The target is a bAvd-like domain-containing protein from the Parcubacteria group.

Target sequence: MKLFPKTSRYTLGTKIDGLIIETAGLLFTASWKKEALKLPHLQKAGAKIDELKFFFRFAWEINVLDSKKYIALSKCVDEIGKMLGGWQHQIEKKNSSGASPEEK

Starting minibinder: QSITEELFRELKADFEAFRREPRRKKAEKGNDADERSIEYLERIVEALFSLRQLVRVAREEEEDEEAEEERKEEQ

Backbone model:
Amino acid sequence: MKLFPKTSRYTLGTKIDGLIIETAGLLFTASWKKEALKLPHLQKAGAKIDELKFFFRFAWEINVLDSKKYIALSKCVDEIGKMLGGWQHQIEKKNSSGASPEEK
Amino acid sequence: QSITEELFRELKADFEAFRREPRRKKAEKGNDADERSIEYLERIVEALFSLRQLVRVAREEEEDEEAEEERKEEQ
């Protein structure tokens, strides 16, 4: 019985590496922006993390990635998603407070 | 060796350089960074590079298993 084709594994691996690189690039760009201006980059990074979750699950469903590896990758990517969400929430909360004038 | 590995190495170096920059110098570049944002960035970046390492190890393990299977088939 043949293993799942190498071509499919290579294509998925390349896509996953690309998403990680793109996420890192968005975070690096955000690091140098003022707080209020970070949000669009963080939102795009969150979307890339959602894509990563999809591709890890897809790789597992087509038997390219075994369950042990899938569980480990999923835990890591889920934690990143939670941290990104928390950071976005903090910035949204700060932007709302900073926009309000101090009045009665 | 690959372009991908070089890009990961450069990005890691860029983040380490950002970590080492004094807050004064970051402010001079217009970065009004909140301490909580710095903490989020550091933790997320560390987790992201750990994720990359897990992906890399998983791919290498799949390649090693495939090579072992091919040797068994030839015997």

Every structure here, and every verdict on whether a swap strengthens, weakens or preserves binding, is computed rather than measured.

## Trial 1: S37I, L51W and E62W

All three swaps fall in the binder's third helix. S37 hydrogen-bonds to target E35 and W87, L51 sits among target I20, F56, L73, C76, V77 and I80, and E62 only grazes the target. The variant is predicted to bind far less avidly than the parent sequence and is dropped. It yields no reliable bound structure. Tryptophan may overfill the leucine's pocket and isoleucine cannot make the serine's hydrogen bonds, but the effects cannot be separated.

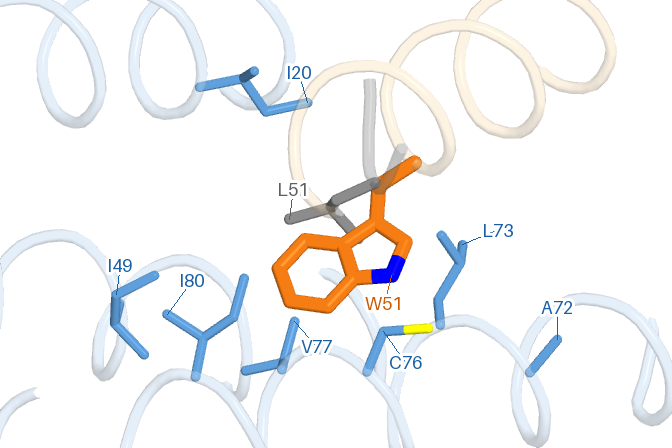
L51W with target I20, I49, A72, L73, C76, V77 and I80, showing the old side chain in gray, the new in orange and target residues in blue. The close-ups each come from a single predicted structure, whose polar contacts are dashed; the description keeps to bonds found in a majority of the models.

## Trial 2: Y40F

Binder Y40, in the third helix, lies against target M83, G86 and W87. Against the parent sequence, Y40F roughly ties on predicted affinity and is not kept. Phenylalanine meets the same three residues, suggesting that the hydroxyl contributes little.

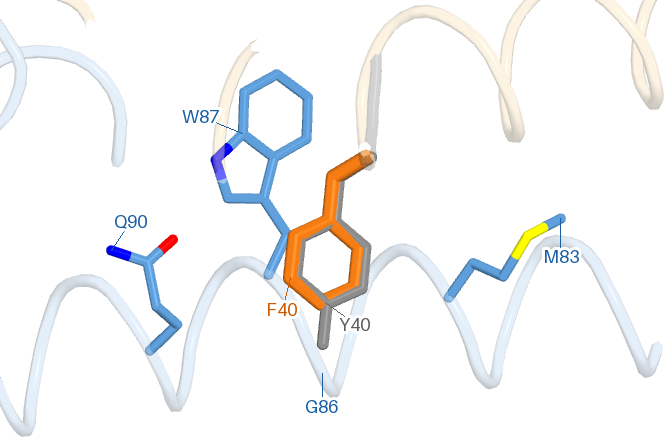
Y40F with target M83, G86, W87 and Q90.

## Trial 3: L41F

The neighboring binder residue, L41, contacts target L27 and W87. With L41F, association is predicted to be favored, and this variant becomes the parent sequence. The ring keeps both contacts and reaches target F28 and S31, probably filling a largely hydrophobic hollow more completely. Binder L11 also gains target A24 and F28, though a few contacts elsewhere lapse.

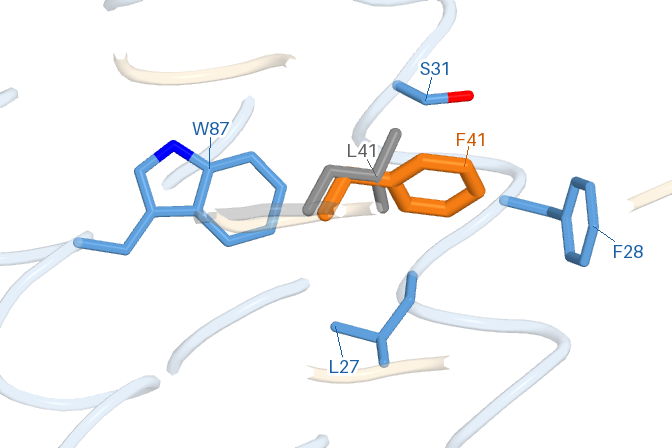
L41F with target L27, F28, S31 and W87.

## Trial 4: D14V, D32R and I44L

Binder D14, in the first helix, touches target F28. Loop residue D32 hydrogen-bonds to the backbone of target E35, close to its like charge, and I44 in the third helix meets target L27, M83, L84 and W87. The variant should bind about as avidly as the parent sequence, which stays. Valine retains F28, arginine finds no lasting partner, and leucine adds target I80. Either each swap matters little or their effects cancel.

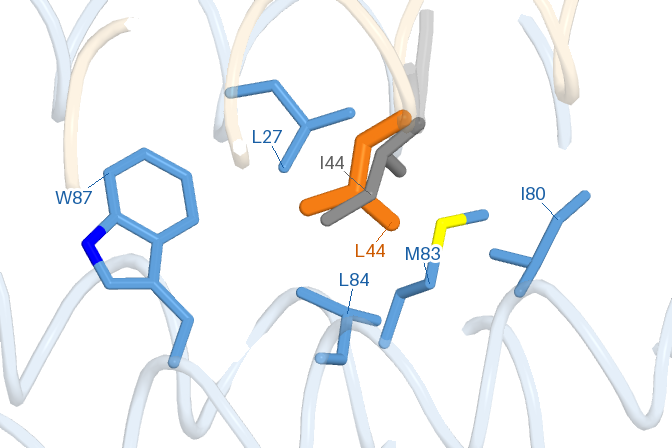
I44L with target L27, I80, M83, L84 and W87.

## Trial 5: D32Y, E66W and A67S

Binder D32 again starts beside target E35. Late in the third helix, E66 forms a salt bridge with target R9, while A67 has no stable contact. Predicted affinity is about level with the parent sequence, so the swaps are set aside. Tyrosine rests against target S31 and K38, tryptophan against target K6 and R9, and serine stays clear. The new packing may offset the lost polar interactions.

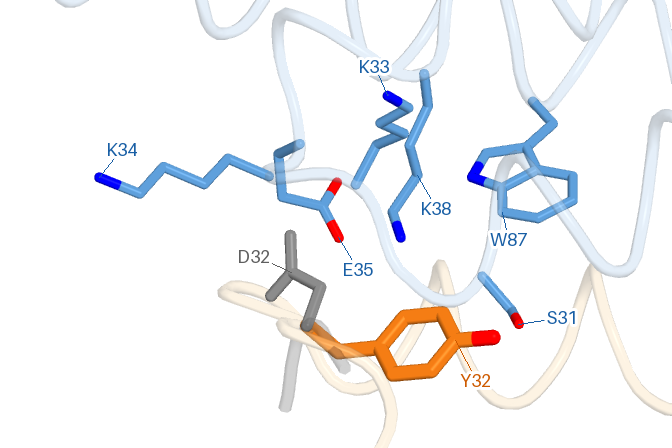
D32Y with target S31, K33, K34, E35, K38 and W87.

## Trial 6: F41W

Binder F41 sits among target L27, F28, S31 and W87. For F41W, modelled association is disfavored relative to the parent sequence, and phenylalanine stays. The indole hydrogen-bonds to the backbone of L27 but loses F28, as do binder L11 and D14, although binder F18 picks it up. The hollow seems to suit a single ring better than either leucine or the bulkier tryptophan.

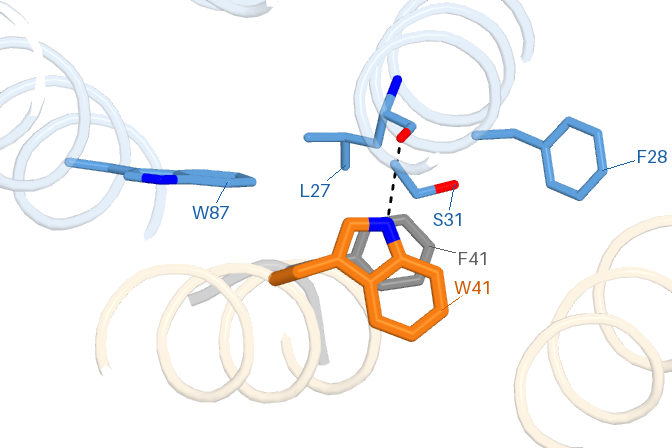
F41W with target L27, F28, S31 and W87.

## Trial 7: D14R

Binder D14 leans on target F28 from the first helix. The binder with D14R is expected to bind about as avidly as the parent sequence, and the swap is not adopted. Arginine still touches F28. With aspartate, arginine and, in combination, valine all tolerated, charge appears unimportant here.

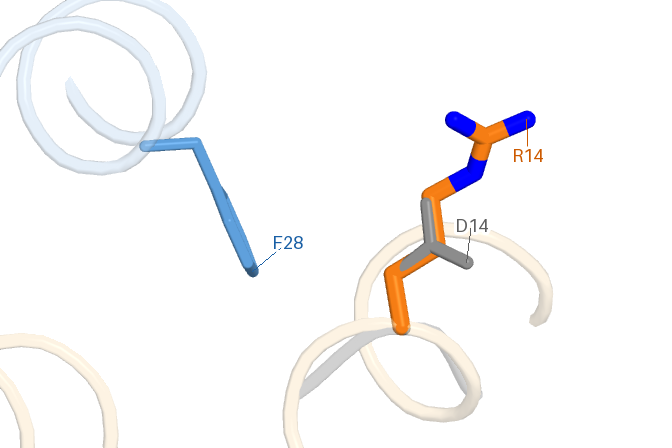
D14R with target F28.

## Trial 8: L11Q

Binder L11, also in the first helix, covers target I21, A24 and F28. L11Q loses heavily on predicted affinity and is discarded. Glutamine only brushes target I21, A24 and G25, and farther away binder S37 loses its hydrogen bonds to target E35 and Q90. In this setting, the polar side chain apparently gives up hydrophobic packing without gaining a firm interaction in return.

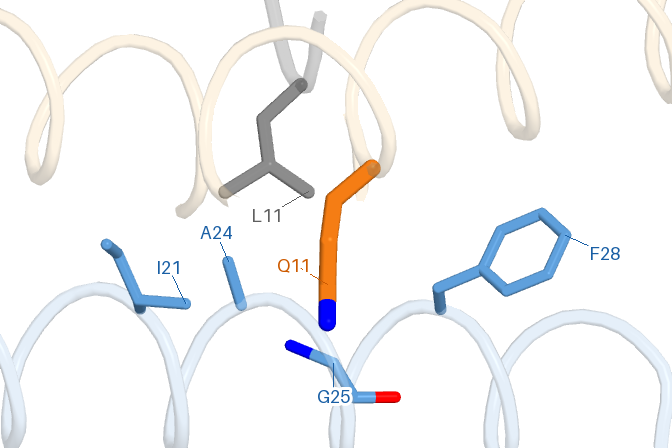
L11Q with target I21, A24, G25 and F28.

## Trial 9: L11Q, A33S and Y40M

In the parent sequence, L11 covers target I21, A24 and F28, loop residue A33 has no lasting contact, and Y40 lies on target M83, G86 and W87. With the three swaps, association is predicted to be favored, and all are carried forward with L41F as the new parent sequence.

Q11 now touches target I21 and hydrogen-bonds to its backbone. S33 hydrogen-bonds to target K38 and the backbone of target S31, while M40 keeps M83 and W87. Around the loop, binder K29 gains target W32, N31 bonds to the S31 backbone, and D32 forms a salt bridge with target K34. A better-anchored loop is a plausible explanation, but neither A33S nor Y40M is tested alone. Given trial 8, the effect of L11Q evidently depends on the swaps that accompany it.

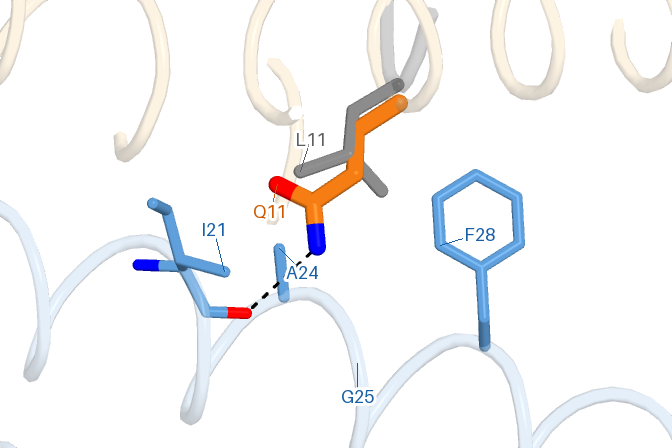
L11Q with target I21, A24, G25 and F28.

## Trial 10: Q1S, L51K and E63R

Binder Q1 skims target Y10, L51 nestles among target I20, F56, C76, V77 and I80, and E63 in the third helix makes no stable contact. The variant should bind far less avidly than the parent sequence and is dropped. No trustworthy complex emerges. Burying a charged lysine in a hydrophobic pocket is the likeliest cause, though L51K is not isolated.

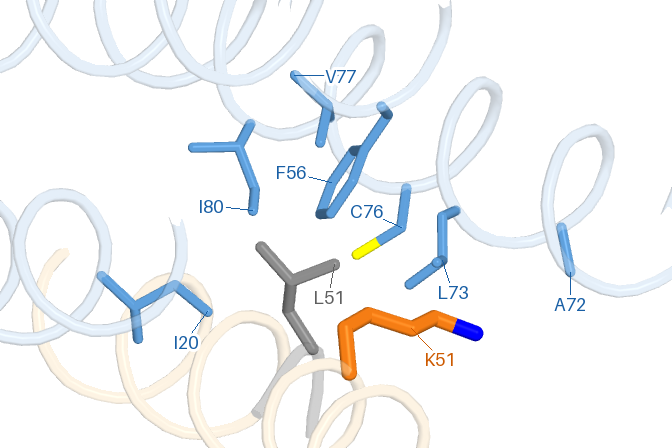
L51K with target I20, F56, A72, L73, C76, V77 and I80.

## Trial 11: T4A, A47Q and L54M

Binder T4, in the first helix, touches target D17 and I21. In the third helix, A47 meets target I80 and L54 meets target C76. The variant roughly ties on computed affinity, leaving the parent sequence in place. Alanine loses I21, glutamine adds target M83, and methionine extends to target A72 and L73. These positions seem to have room for longer side chains at 47 and 54, with no net benefit in this combination.

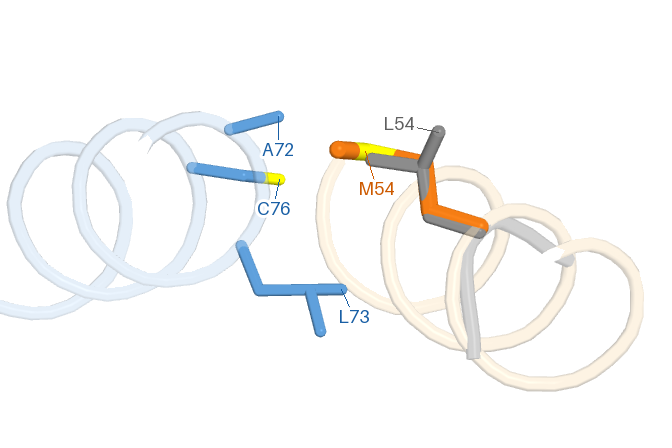
L54M with target A72, L73 and C76.

## Trial 12: R43M

Binder R43, in the third helix, rests against target M83. For R43M, predicted association is on par with the parent sequence, so arginine remains. Methionine makes the same contact, which probably needs only a nonpolar stretch of side chain.

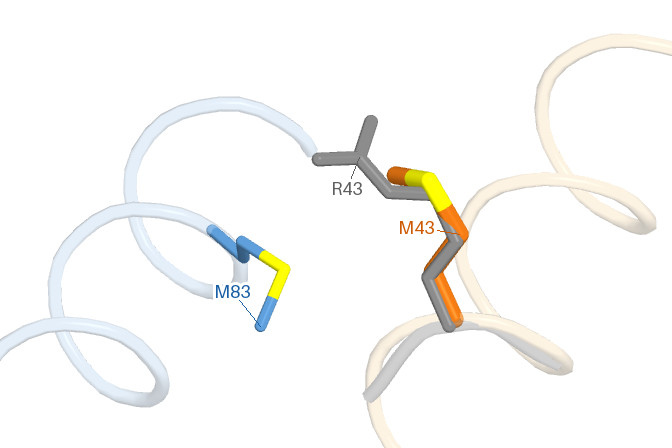
R43M with target M83.

## Trial 13: E63R

Binder E63 has no regular partner on the target. With E63R alone, the binder is expected to bind about as avidly as the parent sequence, which is retained. Arginine finds no partner either. This makes E63R an unlikely cause of the loss in trial 10 and strengthens the suspicion of L51K.

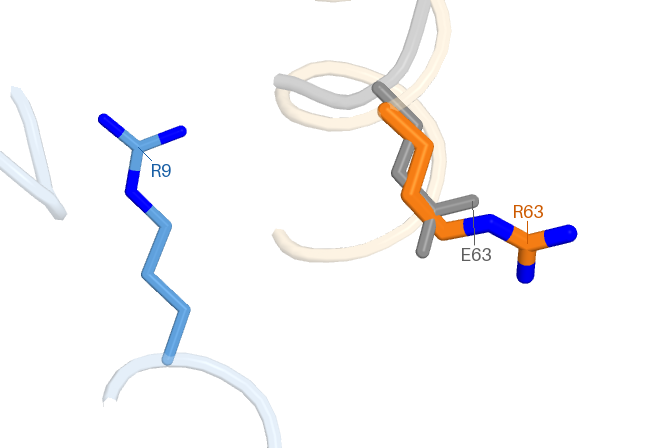
E63R with target R9.

## Trial 14: L48Q

Binder L48, midway along the third helix, contacts target T23, A24 and I80. Against the parent sequence, L48Q loses on predicted affinity and is not kept. Glutamine holds T23 and I80 but loses A24. The binder's loop also gives up its bonds from N31 to target S31 and from D32 to target K34. A polar amide probably fits this mostly hydrophobic patch poorly.

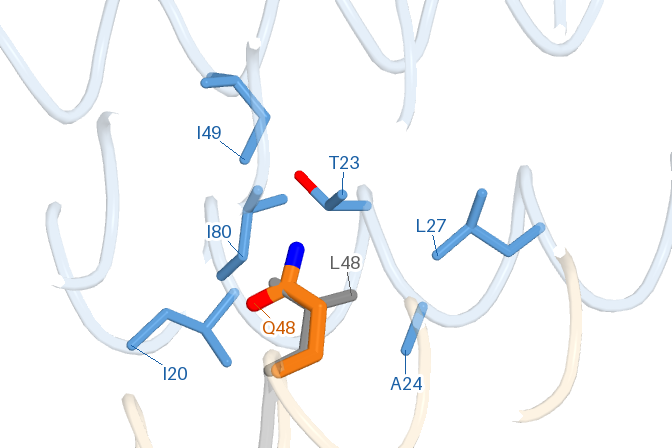
L48Q with target I20, T23, A24, L27, I49 and I80.

## Trial 15: A58I

Binder A58, farther along that helix, touches target K69. With A58I, modelled association is comparable to that of the parent sequence, which stands. Isoleucine adds target L73, while binder L54 shifts from target C76 to A72 and binder E61 loses its packing against K69. The extra bulk seems merely to redistribute contacts.

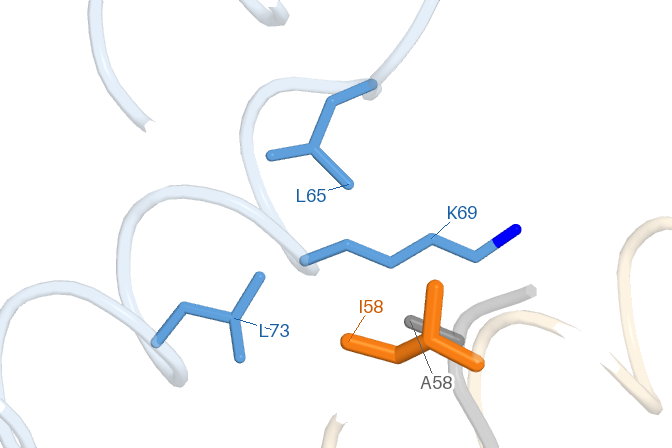
A58I with target L65, K69 and L73.

## Trial 16: K26E

Binder K26, in the second helix, makes only glancing contact with target W32. The binder with K26E should bind far less avidly than the parent sequence, and lysine stays. Glutamate has no persistent target contact, and binder T4, L7 and F8 lose contacts with target D17 or I21. These changes do not readily explain so large a loss. The charge reversal may disturb the binder's own structure.

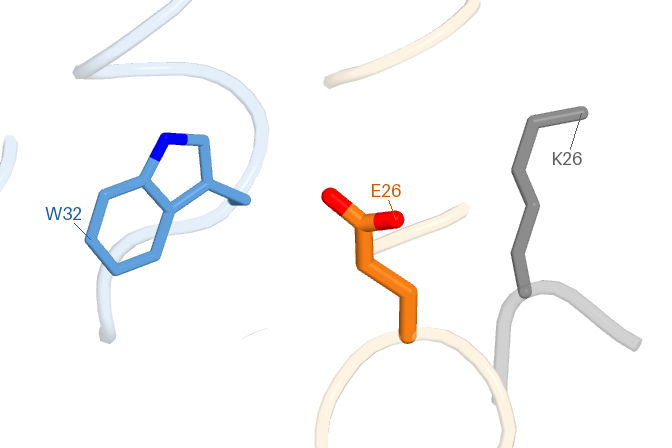
K26E with target W32.

## The best design and what the target wants

The best design comes from trial 9. It carries L11Q, A33S, Y40M and L41F, and is predicted to bind far better than the starting sequence, with a confidently modelled interface.

Final sequence: QSITEELFREQKADFEAFRREPRRKKAEKGNDSDERSIEMFERIVEALFSLRQLVRVAREEEEDEEAEEERKEEQ

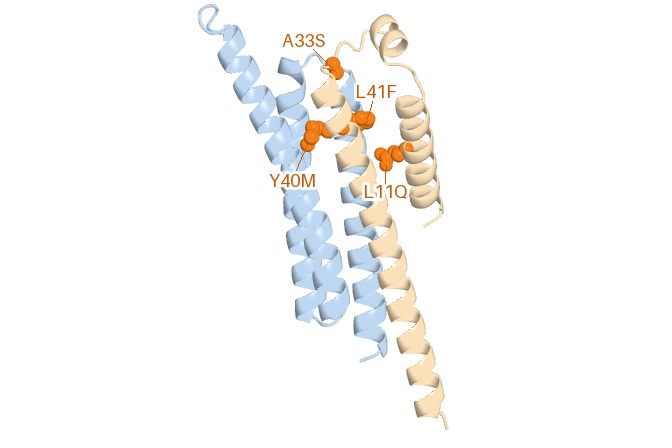
The final complex, with the target in pale blue, the binder in pale orange and side chains that differ from the start as orange spheres.

The predictions favor a well-fitted hydrophobic face on the binder's third helix. Position 41 does best with phenylalanine against target L27, F28, S31 and W87. Position 44 carries isoleucine, or leucine in one neutral combination, against target L27, M83, L84 and W87. Leucines at 48 and 51 cover the surface around target A24, I20 and I80. On the first helix, F8 meets target I20 and I21, and F15 meets target F28.

Polar contacts border this core. The favored design has S33 and S37 hydrogen-bonding near target S31, E35 and K38, with M40 beside target W87. Salt bridges join binder D32 to target K34, D34 to K94, R59 to D17, E66 to R9, and E61, E62 and E65 to K69, though none is tested alone. Positions 14, 43, 58 and 63 tolerate the single swaps tried but gain nothing from them.

The predictions argue against tryptophan at 41, glutamine at 48, glutamate at 26 and, on evidence from combined swaps only, tryptophan or lysine at 51. Glutamine at 11 is favored only in the company of A33S and Y40M, so those three are best kept together.